Computed effects of sequential edits to a minibinder against a phage integrase protein

The target is the phage integrase protein from Pseudomonas savastanoi, and the binder is a 66-residue minibinder.

Target sequence: MTFSIKSFIATNGNGERFSLLLDAREEGIPMYYPTIFVSHEMRENHTHQTQQSALHGIRRLCQWESERGLLVEEKLANGELLQPHEIADLAAHVRTSRMGKKGEAISAEKFNIYWLYIRRYIAWLTDRLLPNRDSIHMRKLVEDQAERLKKRELKRGASRARKKQRLLVNAN

Starting binder sequence: MDREELIEWLEVLLDIFRSYNADPEQLEKFEAKFEYMKEKEMSPKEIRRFLIKLWKEIEKLFEENR

The predicted pose of the binder on its target:
Amino acid sequence: MTFSIKSFIATNGNGERFSLLLDAREEGIPMYYPTIFVSHEMRENHTHQTQQSALHGIRRLCQWESERGLLVEEKLANGELLQPHEIADLAAHVRTSRMGKKGEAISAEKFNIYWLYIRRYIAWLTDRLLPNRDSIHMRKLVEDQAERLKKRELKRGASRARKKQRLLVNAN
Amino acid sequence: MDREELIEWLEVLLDIFRSYNADPEQLEKFEAKFEYMKEKEMSPKEIRRFLIKLWKEIEKLFEENR
Repeated sequence: MTFSIKSFIATNGNGERFSLLLDAREEGIPMYYPTIFVSHEMRENHTHQTQQSALHGIRRLCQWESERGLLVEEKLANGELLQPHEIADLAAHVRTSRMGKKGEAISAEKFNIYWLYIRRYIAWLTDRLLPNRDSIHMRKLVEDQAERLKKRELKRGASRARKKQRLLVNAN
Repeated sequence: MDREELIEWLEVLLDIFRSYNADPEQLEKFEAKFEYMKEKEMSPKEIRRFLIKLWKEIEKLFEENR
């Protein structure tokens, strides 16, 4: 297990639970940016369950980075955004079950939860790391990145409604 | 990684350590070392060693709470 999530309870105070994403390649210490993201952006206003969902999504992002030999934070710090083909590849990776039958997709509901927090995490990293973000050109590219990421959301309800409509037409 | 990012990381980890009711003497030592590092320009290597040491103590608290 290259990336793992540990959860614990603060015993001093309100019994708060929180979780960290660990990198076994780095002596099992918590990963810097995921730790800061959860601690600063989520801990005070999101449930522990929501924080875990975010880390599960980010873990899948980290696994993708490892398998592709790239690091999103490094790309962003160098002024590079994710390309359309990289976004498509990442979405396909996150959709694929890691523990189930070979090639099986995770549910649309689970994918959308993980994908939401991957999108928020990437947006947070972009805001934090991308140089020259204030230029009109770069702002448009950042908006394009966010839009391309958002478009990978699965519309579970719409898909079901479309299937039902198709069946009704055929019955006539 | 710059010094301010390392300090930010360590602050989060130290807050976690404090929350688990760590040994008061041990907590005081880590707190004092953290304050010293903030006042002095320690090398990234020294800061990373401190971070690893702190995390190892946090990990022991996890195992004790299983």

The structures and outcomes below are all computed by a structure prediction model, not measured, and real binding may differ.

The first design carries two edits in the binder's helix 1, Leu13 to Met and Arg18 to Glu. In the starting design, Leu13 packs against the target's Pro30, while Arg18 has no lasting contact with the target. The pair leaves predicted binding about where it was, so the starting design stays the best so far. Met13 still rests on Pro30 and Glu18 still touches nothing steadily. One nonpolar side chain replaces another at position 13, which probably explains the small effect.

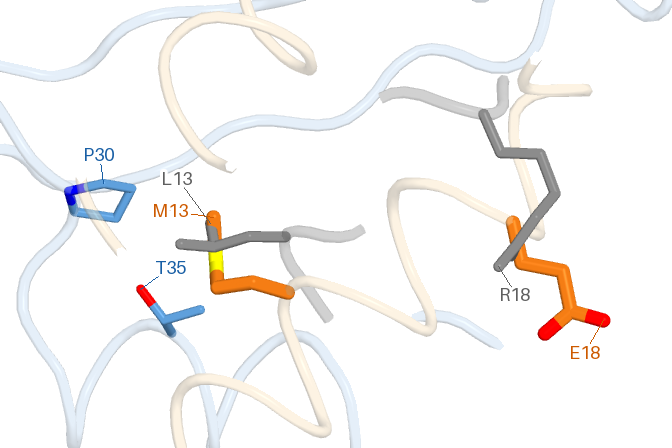
Close-up of the edits Leu13 to Met and Arg18 to Glu, with the old side chains in gray, the new ones in orange and the target's Pro30 and Thr35 in blue. Dashes in these pictures mark polar contacts in a single prediction; a bond that most other predictions lack is treated as absent in the text.

The second design changes Leu51 to Glu in helix 3 of the binder, where the leucine only grazes the target's Ile29. The calculation is indifferent to this edit, and it is not carried forward. Glu51 sits just as lightly near Ile29. Elsewhere, the binder's Trp9 trades its contact with Ile29 for Pro30, Thr35 and Ile36, and Leu13 leaves Pro30. With so little contact at position 51 to begin with, there is probably little to lose there.

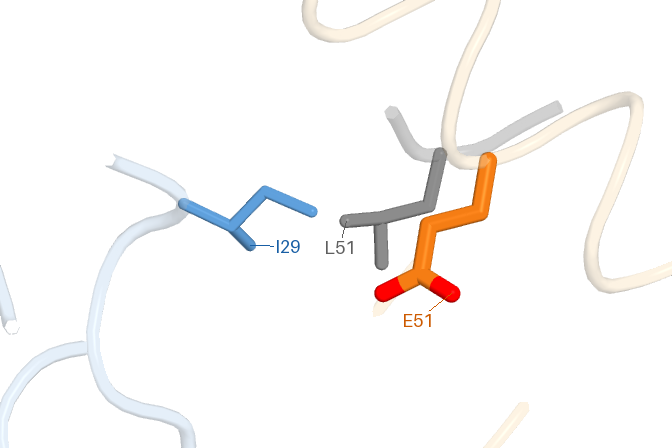
Close-up of the edit Leu51 to Glu, with the target's Ile29.

Next comes Tyr20 to Leu, near the end of helix 1. The tyrosine packs against Phe8 and Ile9 of the target. This edit is favored by the calculation, and Leu20 becomes part of the best design so far. The leucine keeps Phe8 but not Ile9, and the binder's Glu59 loses its salt bridge with the target's Lys6. The contact list therefore shrinks, and it does not explain the gain. A smaller, wholly nonpolar side chain may simply suit this spot better.

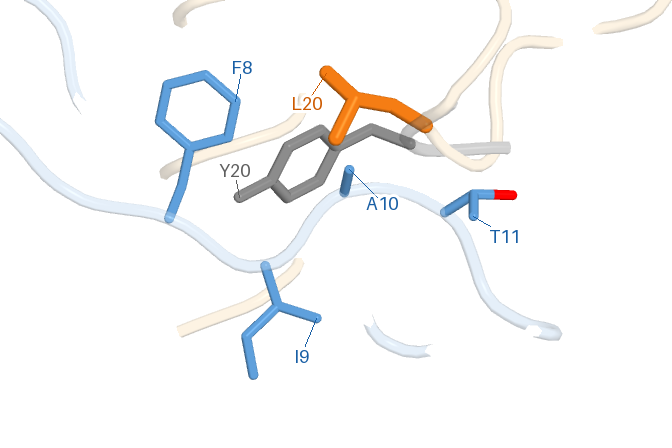
Close-up of the edit Tyr20 to Leu, with the target's Phe8, Ile9, Ala10 and Thr11.

Three edits then arrive together: Glu5 to Arg and Asp15 to Glu in helix 1, and Phe62 to Gly in helix 3. Glu5 packs on the target's Tyr32 and hydrogen-bonds to Tyr33, Asp15 forms a salt bridge with Arg43, and Phe62 packs on Lys6 and Phe8. Together they are predicted to strengthen binding, and all three are kept. Arg5 holds both tyrosine contacts, Glu15 has no steady partner, and Gly62 hardly meets Phe8. Binder residues Val12, Ile58 and Asn65 gain contacts with His40, Phe8 and Thr11 respectively, while Glu8 loses its hydrogen bond to His40. The design does not show which edit deserves the credit.

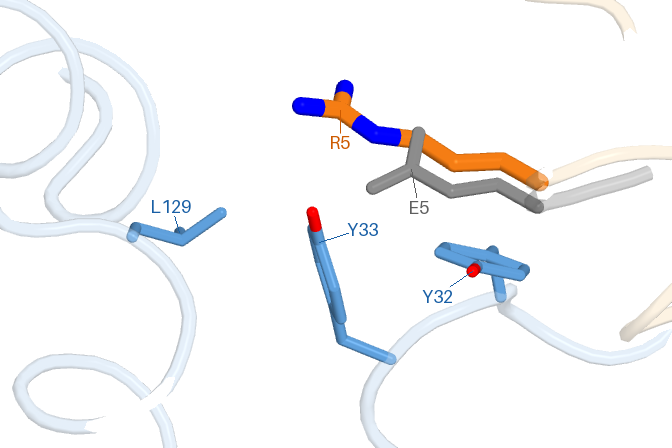
Close-up of the edit Glu5 to Arg, with the target's Tyr32, Tyr33 and Leu129.

Position 51 is revisited with Leu51 to Gln, again starting from a leucine that lies only lightly against Ile29. The modelled interaction gets weaker, and leucine stays. Gln51 has the same slight contact, while Arg5 adds a backbone hydrogen bond to the target's Tyr32 and packs on Tyr33. These contacts do not account for the loss. Polarity alone is a doubtful explanation, since glutamate at this position was neutral in an earlier version of the binder.

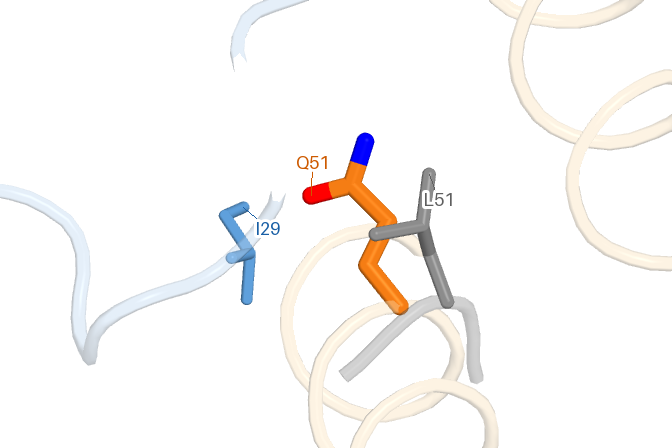
Close-up of the edit Leu51 to Gln, with the target's Ile29.

In the following design, Arg5 becomes Tyr. The arginine, in helix 1, packs on the target's Tyr32 and hydrogen-bonds to Tyr33. The edit is predicted to diminish binding, so Arg5 remains. Tyr5 still packs on Tyr32 but makes no hydrogen bond to Tyr33, and the binder's Val12 loses His40. The missing polar contact is a likely reason: an aromatic ring alone does not replace it.

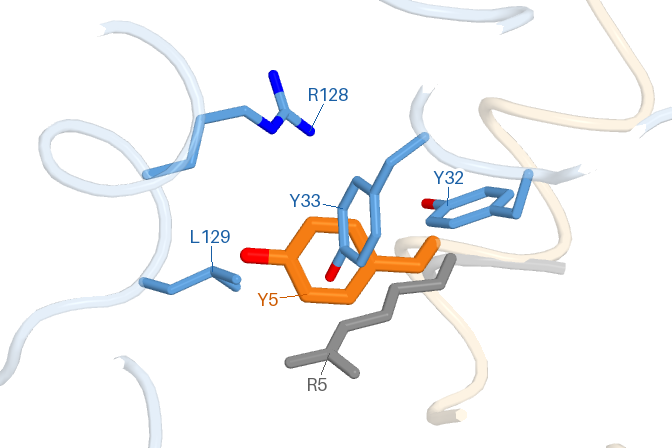
Close-up of the edit Arg5 to Tyr, with the target's Tyr32, Tyr33, Arg128 and Leu129.

Helix 3 is edited again with Ile52 to Val, at a residue that packs against the target's Glu27. Predicted binding hardly moves, and isoleucine is retained. Val52 makes the same contact. The two side chains are both branched and nonpolar and differ little in size, which fits the flat result.

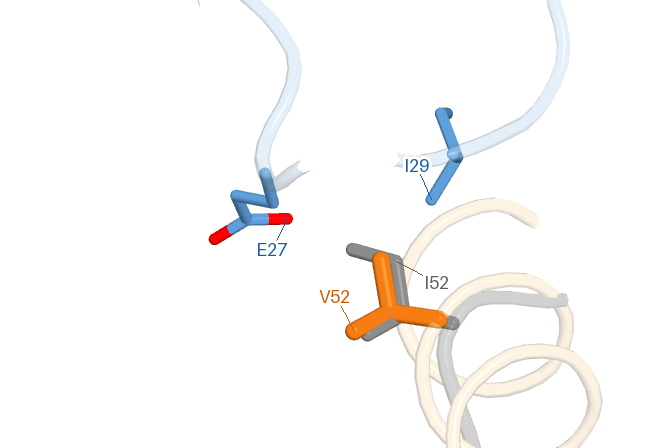
Close-up of the edit Ile52 to Val, with the target's Glu27 and Ile29.

Another design pairs Ser19 to Glu with Leu20 to Lys, at the end of helix 1. Ser19 shares backbone-to-backbone hydrogen bonds with the target's Thr11 and Asn12; Leu20 packs on Phe8, and its backbone hydrogen-bonds to Thr11. The calculation strongly disfavors the pair, and neither edit is kept. The backbone bonds survive, and Glu19 gains a salt bridge with the target's Arg43, though it also lies close to the like-charged Glu16 of the target. Lys20 packs on Phe8 and Phe18, and the binder's Glu63 loses a salt bridge with Lys6. Setting a charged lysine among phenylalanines is a plausible cost, but the two edits are not separated here.

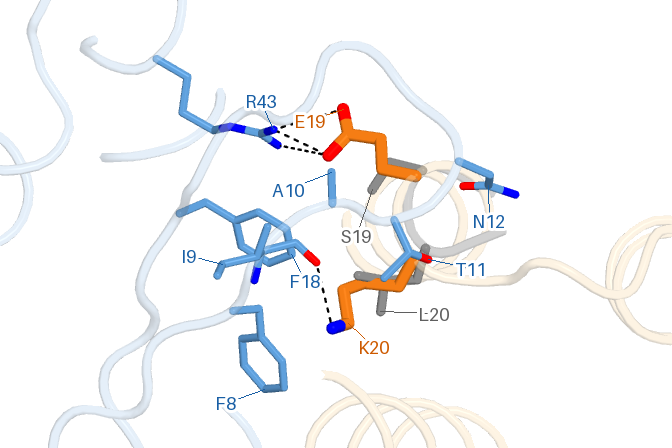
Close-up of the edits Ser19 to Glu and Leu20 to Lys, with the target's Phe8, Ile9, Ala10, Thr11, Asn12, Phe18 and Arg43.

Met1 to Val, in the loop at the start of the binder, is tried with Glu8 to Phe in helix 1. Met1 packs on the target's Tyr32. Glu8 hydrogen-bonds to Tyr32, packs on Ile36 and His40, and forms a salt bridge with Arg128. Binding is predicted to weaken, and both original residues stay. Val1 loses its contact; Phe8 packs on Tyr32, Ile36 and His40 but cannot form the salt bridge. Arg5 swaps its hydrogen bond to Tyr33 for a salt bridge with Glu73, and Leu51 gains Ile29, while Val12 loses His40 and Ile58 loses Phe8. Loss of the charge pairing with Arg128 may contribute, though the valine may share the blame.

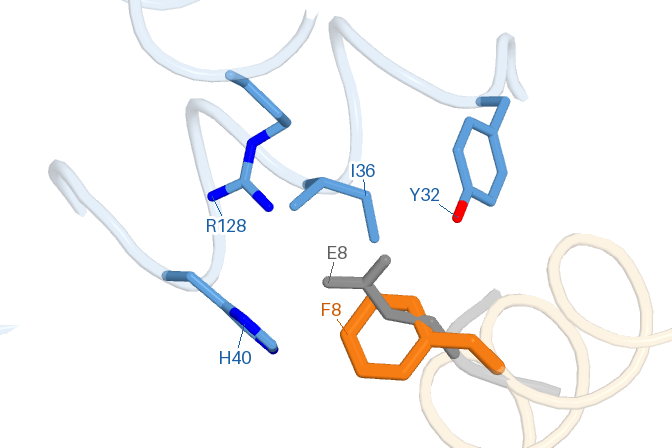
Close-up of the edit Glu8 to Phe, with the target's Tyr32, Ile36, His40 and Arg128.

The next pair is Asn21 to Ser, in the loop after helix 1, and Arg48 to Lys, in helix 3. Asn21 brushes the target's Thr11 and Asn12, and Arg48 forms a salt bridge with Glu26. The modelled interaction is essentially unchanged, and the pair is not adopted. Ser21 lies lightly against Asn12 alone, and Lys48 keeps the salt bridge. Both versions of residue 48 are positively charged, which probably makes them interchangeable here.

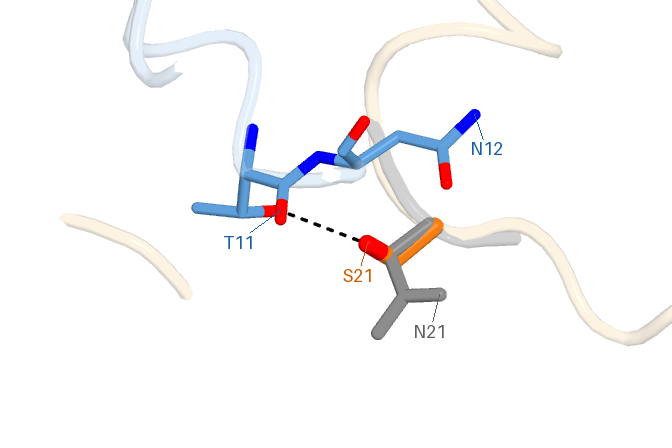
Close-up of the edit Asn21 to Ser, with the target's Thr11 and Asn12.

Trp9 to Leu follows, in helix 1, where the tryptophan packs on the target's Ile29 and Tyr32. The edit is predicted to boost binding, and Leu9 is carried forward. Leu9 packs on Thr35 instead. Around it, Arg5 now packs on Tyr33, Glu8 on Tyr32 and Val12 on Thr35, although Val12 gives up Ile36 and His40. The smaller side chain may give its neighbors room to settle against the target.

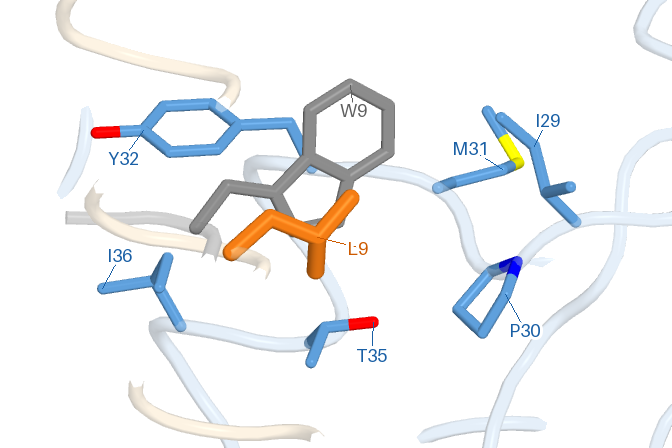
Close-up of the edit Trp9 to Leu, with the target's Ile29, Pro30, Met31, Tyr32, Thr35 and Ile36.

At the far end of the binder, Arg66 to Gln alters a loop residue that has no steady contact with the target. Predicted binding stays level, and arginine is kept. Gln66 comes only lightly near the target's Ser7, and the backbone hydrogen bond from Leu20 to Thr11 is lost. A residue so loosely placed probably has little influence.

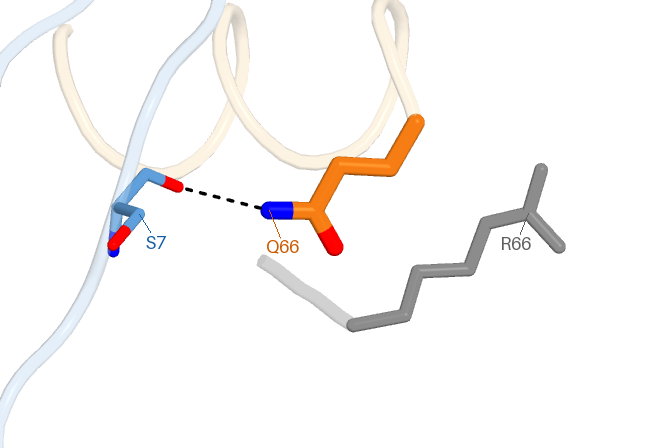
Close-up of the edit Arg66 to Gln, with the old binder laid onto the new pose and the target's Ser7 shown.

Position 5 is then tested again, with Arg5 to Thr. By now the arginine packs on both Tyr32 and Tyr33 of the target and hydrogen-bonds to Tyr33. This edit is predicted to weaken binding by a large margin, and the arginine stays. Thr5 touches only Tyr32. A short side chain probably cannot cover both tyrosines as arginine does.

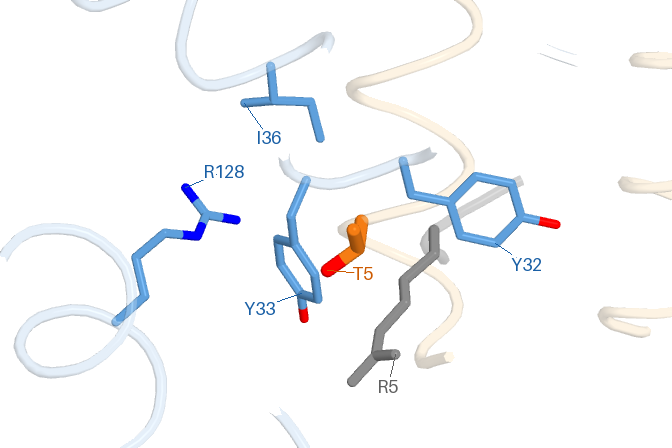
Close-up of the edit Arg5 to Thr, with the target's Tyr32, Tyr33, Ile36 and Arg128.

Another triple combines Leu13 to Trp and Arg18 to Glu in helix 1 with Glu64 to Arg in helix 3. Leu13 lies lightly against the target's Leu20 and Pro30, Arg18 brushes Asn12, and Glu64 has no steady contact. The combination is heavily disfavored by the calculation, and none of it is kept. Trp13 packs on Ile29 and Pro30, the backbone of Glu18 hydrogen-bonds to Asn12, Arg64 remains without a partner, and Ile52 gains Ile29. The added contacts do not explain so large a loss. The bulk of tryptophan is one suspect, because Arg18 to Glu was neutral earlier beside Met13.

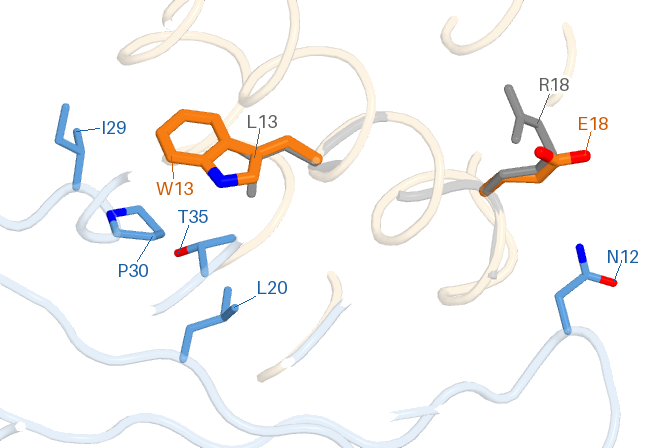
Close-up of the edits Leu13 to Trp and Arg18 to Glu, with the target's Asn12, Leu20, Ile29, Pro30 and Thr35.

Leu13 to Tyr is next paired with Ser19 to Leu, both in helix 1. Leu13 again has only light contact with Leu20 and Pro30, and Ser19 holds its backbone bonds to Thr11 and Asn12. Together the edits are predicted to diminish binding, and both are dropped. Tyr13 packs on Pro30, and Leu19 packs on Ala10 while keeping the backbone bonds. The contacts give no clear reason, and either edit could be responsible.

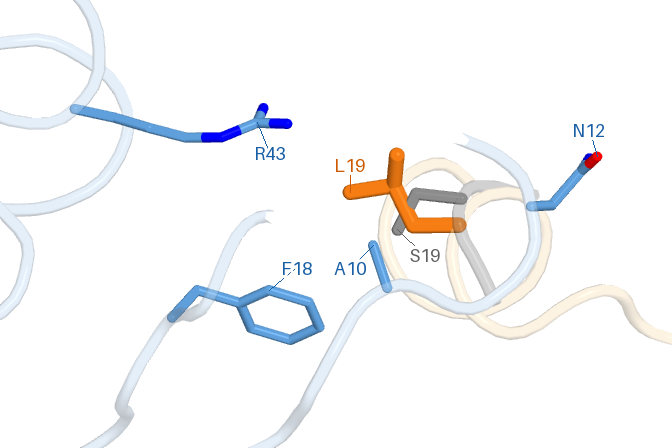
Close-up of the edit Ser19 to Leu, with the target's Ala10, Asn12, Phe18 and Arg43.

Arg18 to His and Ser19 to Ala form another neighboring pair. Arg18 lightly touches the target's Asn12, and Ser19 is bonded through its backbone to Thr11 and Asn12. The calculation sees no real difference, and the best design so far is unchanged. His18 has no steady contact, and Ala19 keeps the backbone bond to Thr11 but not the one to Asn12. Position 19 meets the target here mainly through its backbone, which may be why losing the hydroxyl matters little.

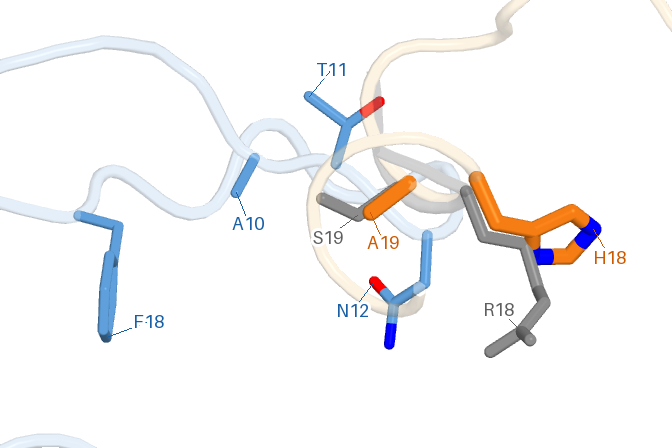
Close-up of the edits Ser19 to Ala and Arg18 to His, with the target's Ala10, Thr11, Asn12 and Phe18.

Ser19 to Glu returns, now with Asn21 to Ser. Ser19 has the same backbone bonds, and Asn21 packs on the target's Asn12. The modelled interaction gets stronger, and both edits are adopted. Glu19 keeps the backbone bonds and adds a salt bridge with the target's Arg43, while Ser21 hydrogen-bonds to Thr11 and to the backbone of Asn12. Arg5 gains a salt bridge with Glu73 and Ile52 packs on Glu27, whereas Val12 loses Thr35 and Glu15 loses its salt bridge with Arg43. The opposite charges of Glu19 and Arg43 offer a likely reason, although the shares of the two edits are not isolated.

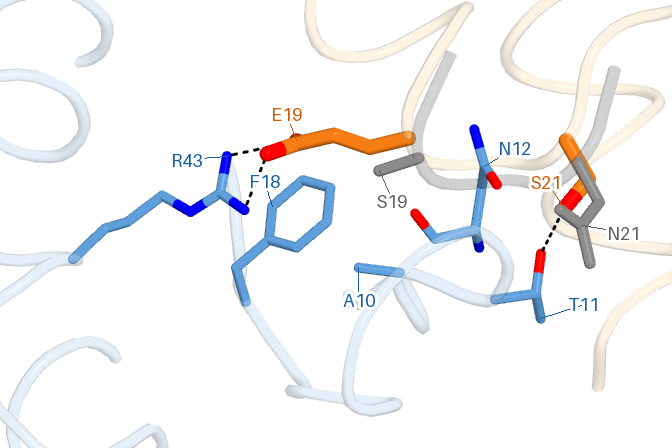
Close-up of the edits Ser19 to Glu and Asn21 to Ser, with the target's Ala10, Thr11, Asn12, Phe18 and Arg43.

This last design is the best overall, and its predicted binding is far stronger than that of the starting design. It differs from the start by Glu5 to Arg, Trp9 to Leu, Asp15 to Glu, Ser19 to Glu, Tyr20 to Leu, Asn21 to Ser and Phe62 to Gly.

Final binder sequence: MDRERLIELLEVLLEIFRELSADPEQLEKFEAKFEYMKEKEMSPKEIRRFLIKLWKEIEKLGEENR

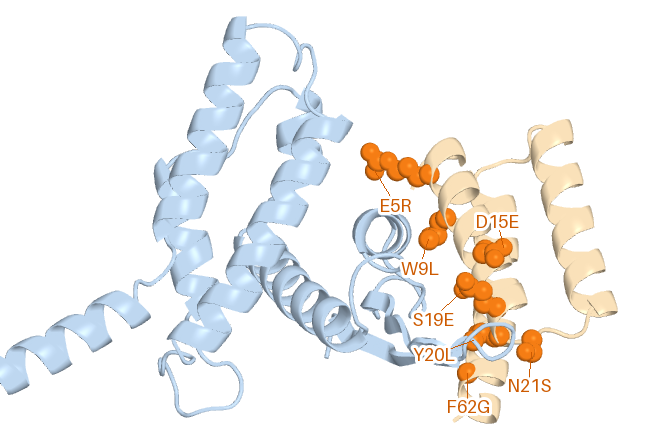
The whole final complex, with the target in pale blue, the binder in pale orange and the side chains that differ from the start as orange spheres.

Taken together, the predictions favor a binder that matches charge at the rim of this site and keeps nonpolar side chains of modest size within it. At position 5, arginine suits the target's Tyr32, Tyr33 and Glu73; tyrosine is worse and threonine far worse. At position 8, glutamate pairs with Arg128, and phenylalanine appears only in a weaker design that also changes Met1. At position 19, glutamate can reach Arg43, and it does well beside Leu20 and Ser21 but not beside Lys20. Position 48 needs a positive charge near Glu26, and lysine seems to serve as well as arginine.

Among the nonpolar positions, leucine is preferred to tyrosine at 20, against Phe8, and to tryptophan at 9, near Tyr32 and Thr35. Position 13 tolerates methionine, while tryptophan and tyrosine there occur only in weaker designs that carry other edits too. Isoleucine and valine are equivalent at 52. Leucine is the safer choice at 51, where glutamine is worse although glutamate was neutral earlier. Trp55, never varied, spans Phe8, Leu20, Leu22, Ile29 and Pro30 in the final model and is reasonably left alone. The predictions advise against a short side chain at position 5 and, with less certainty, against lysine at 20 and large aromatic residues at 13.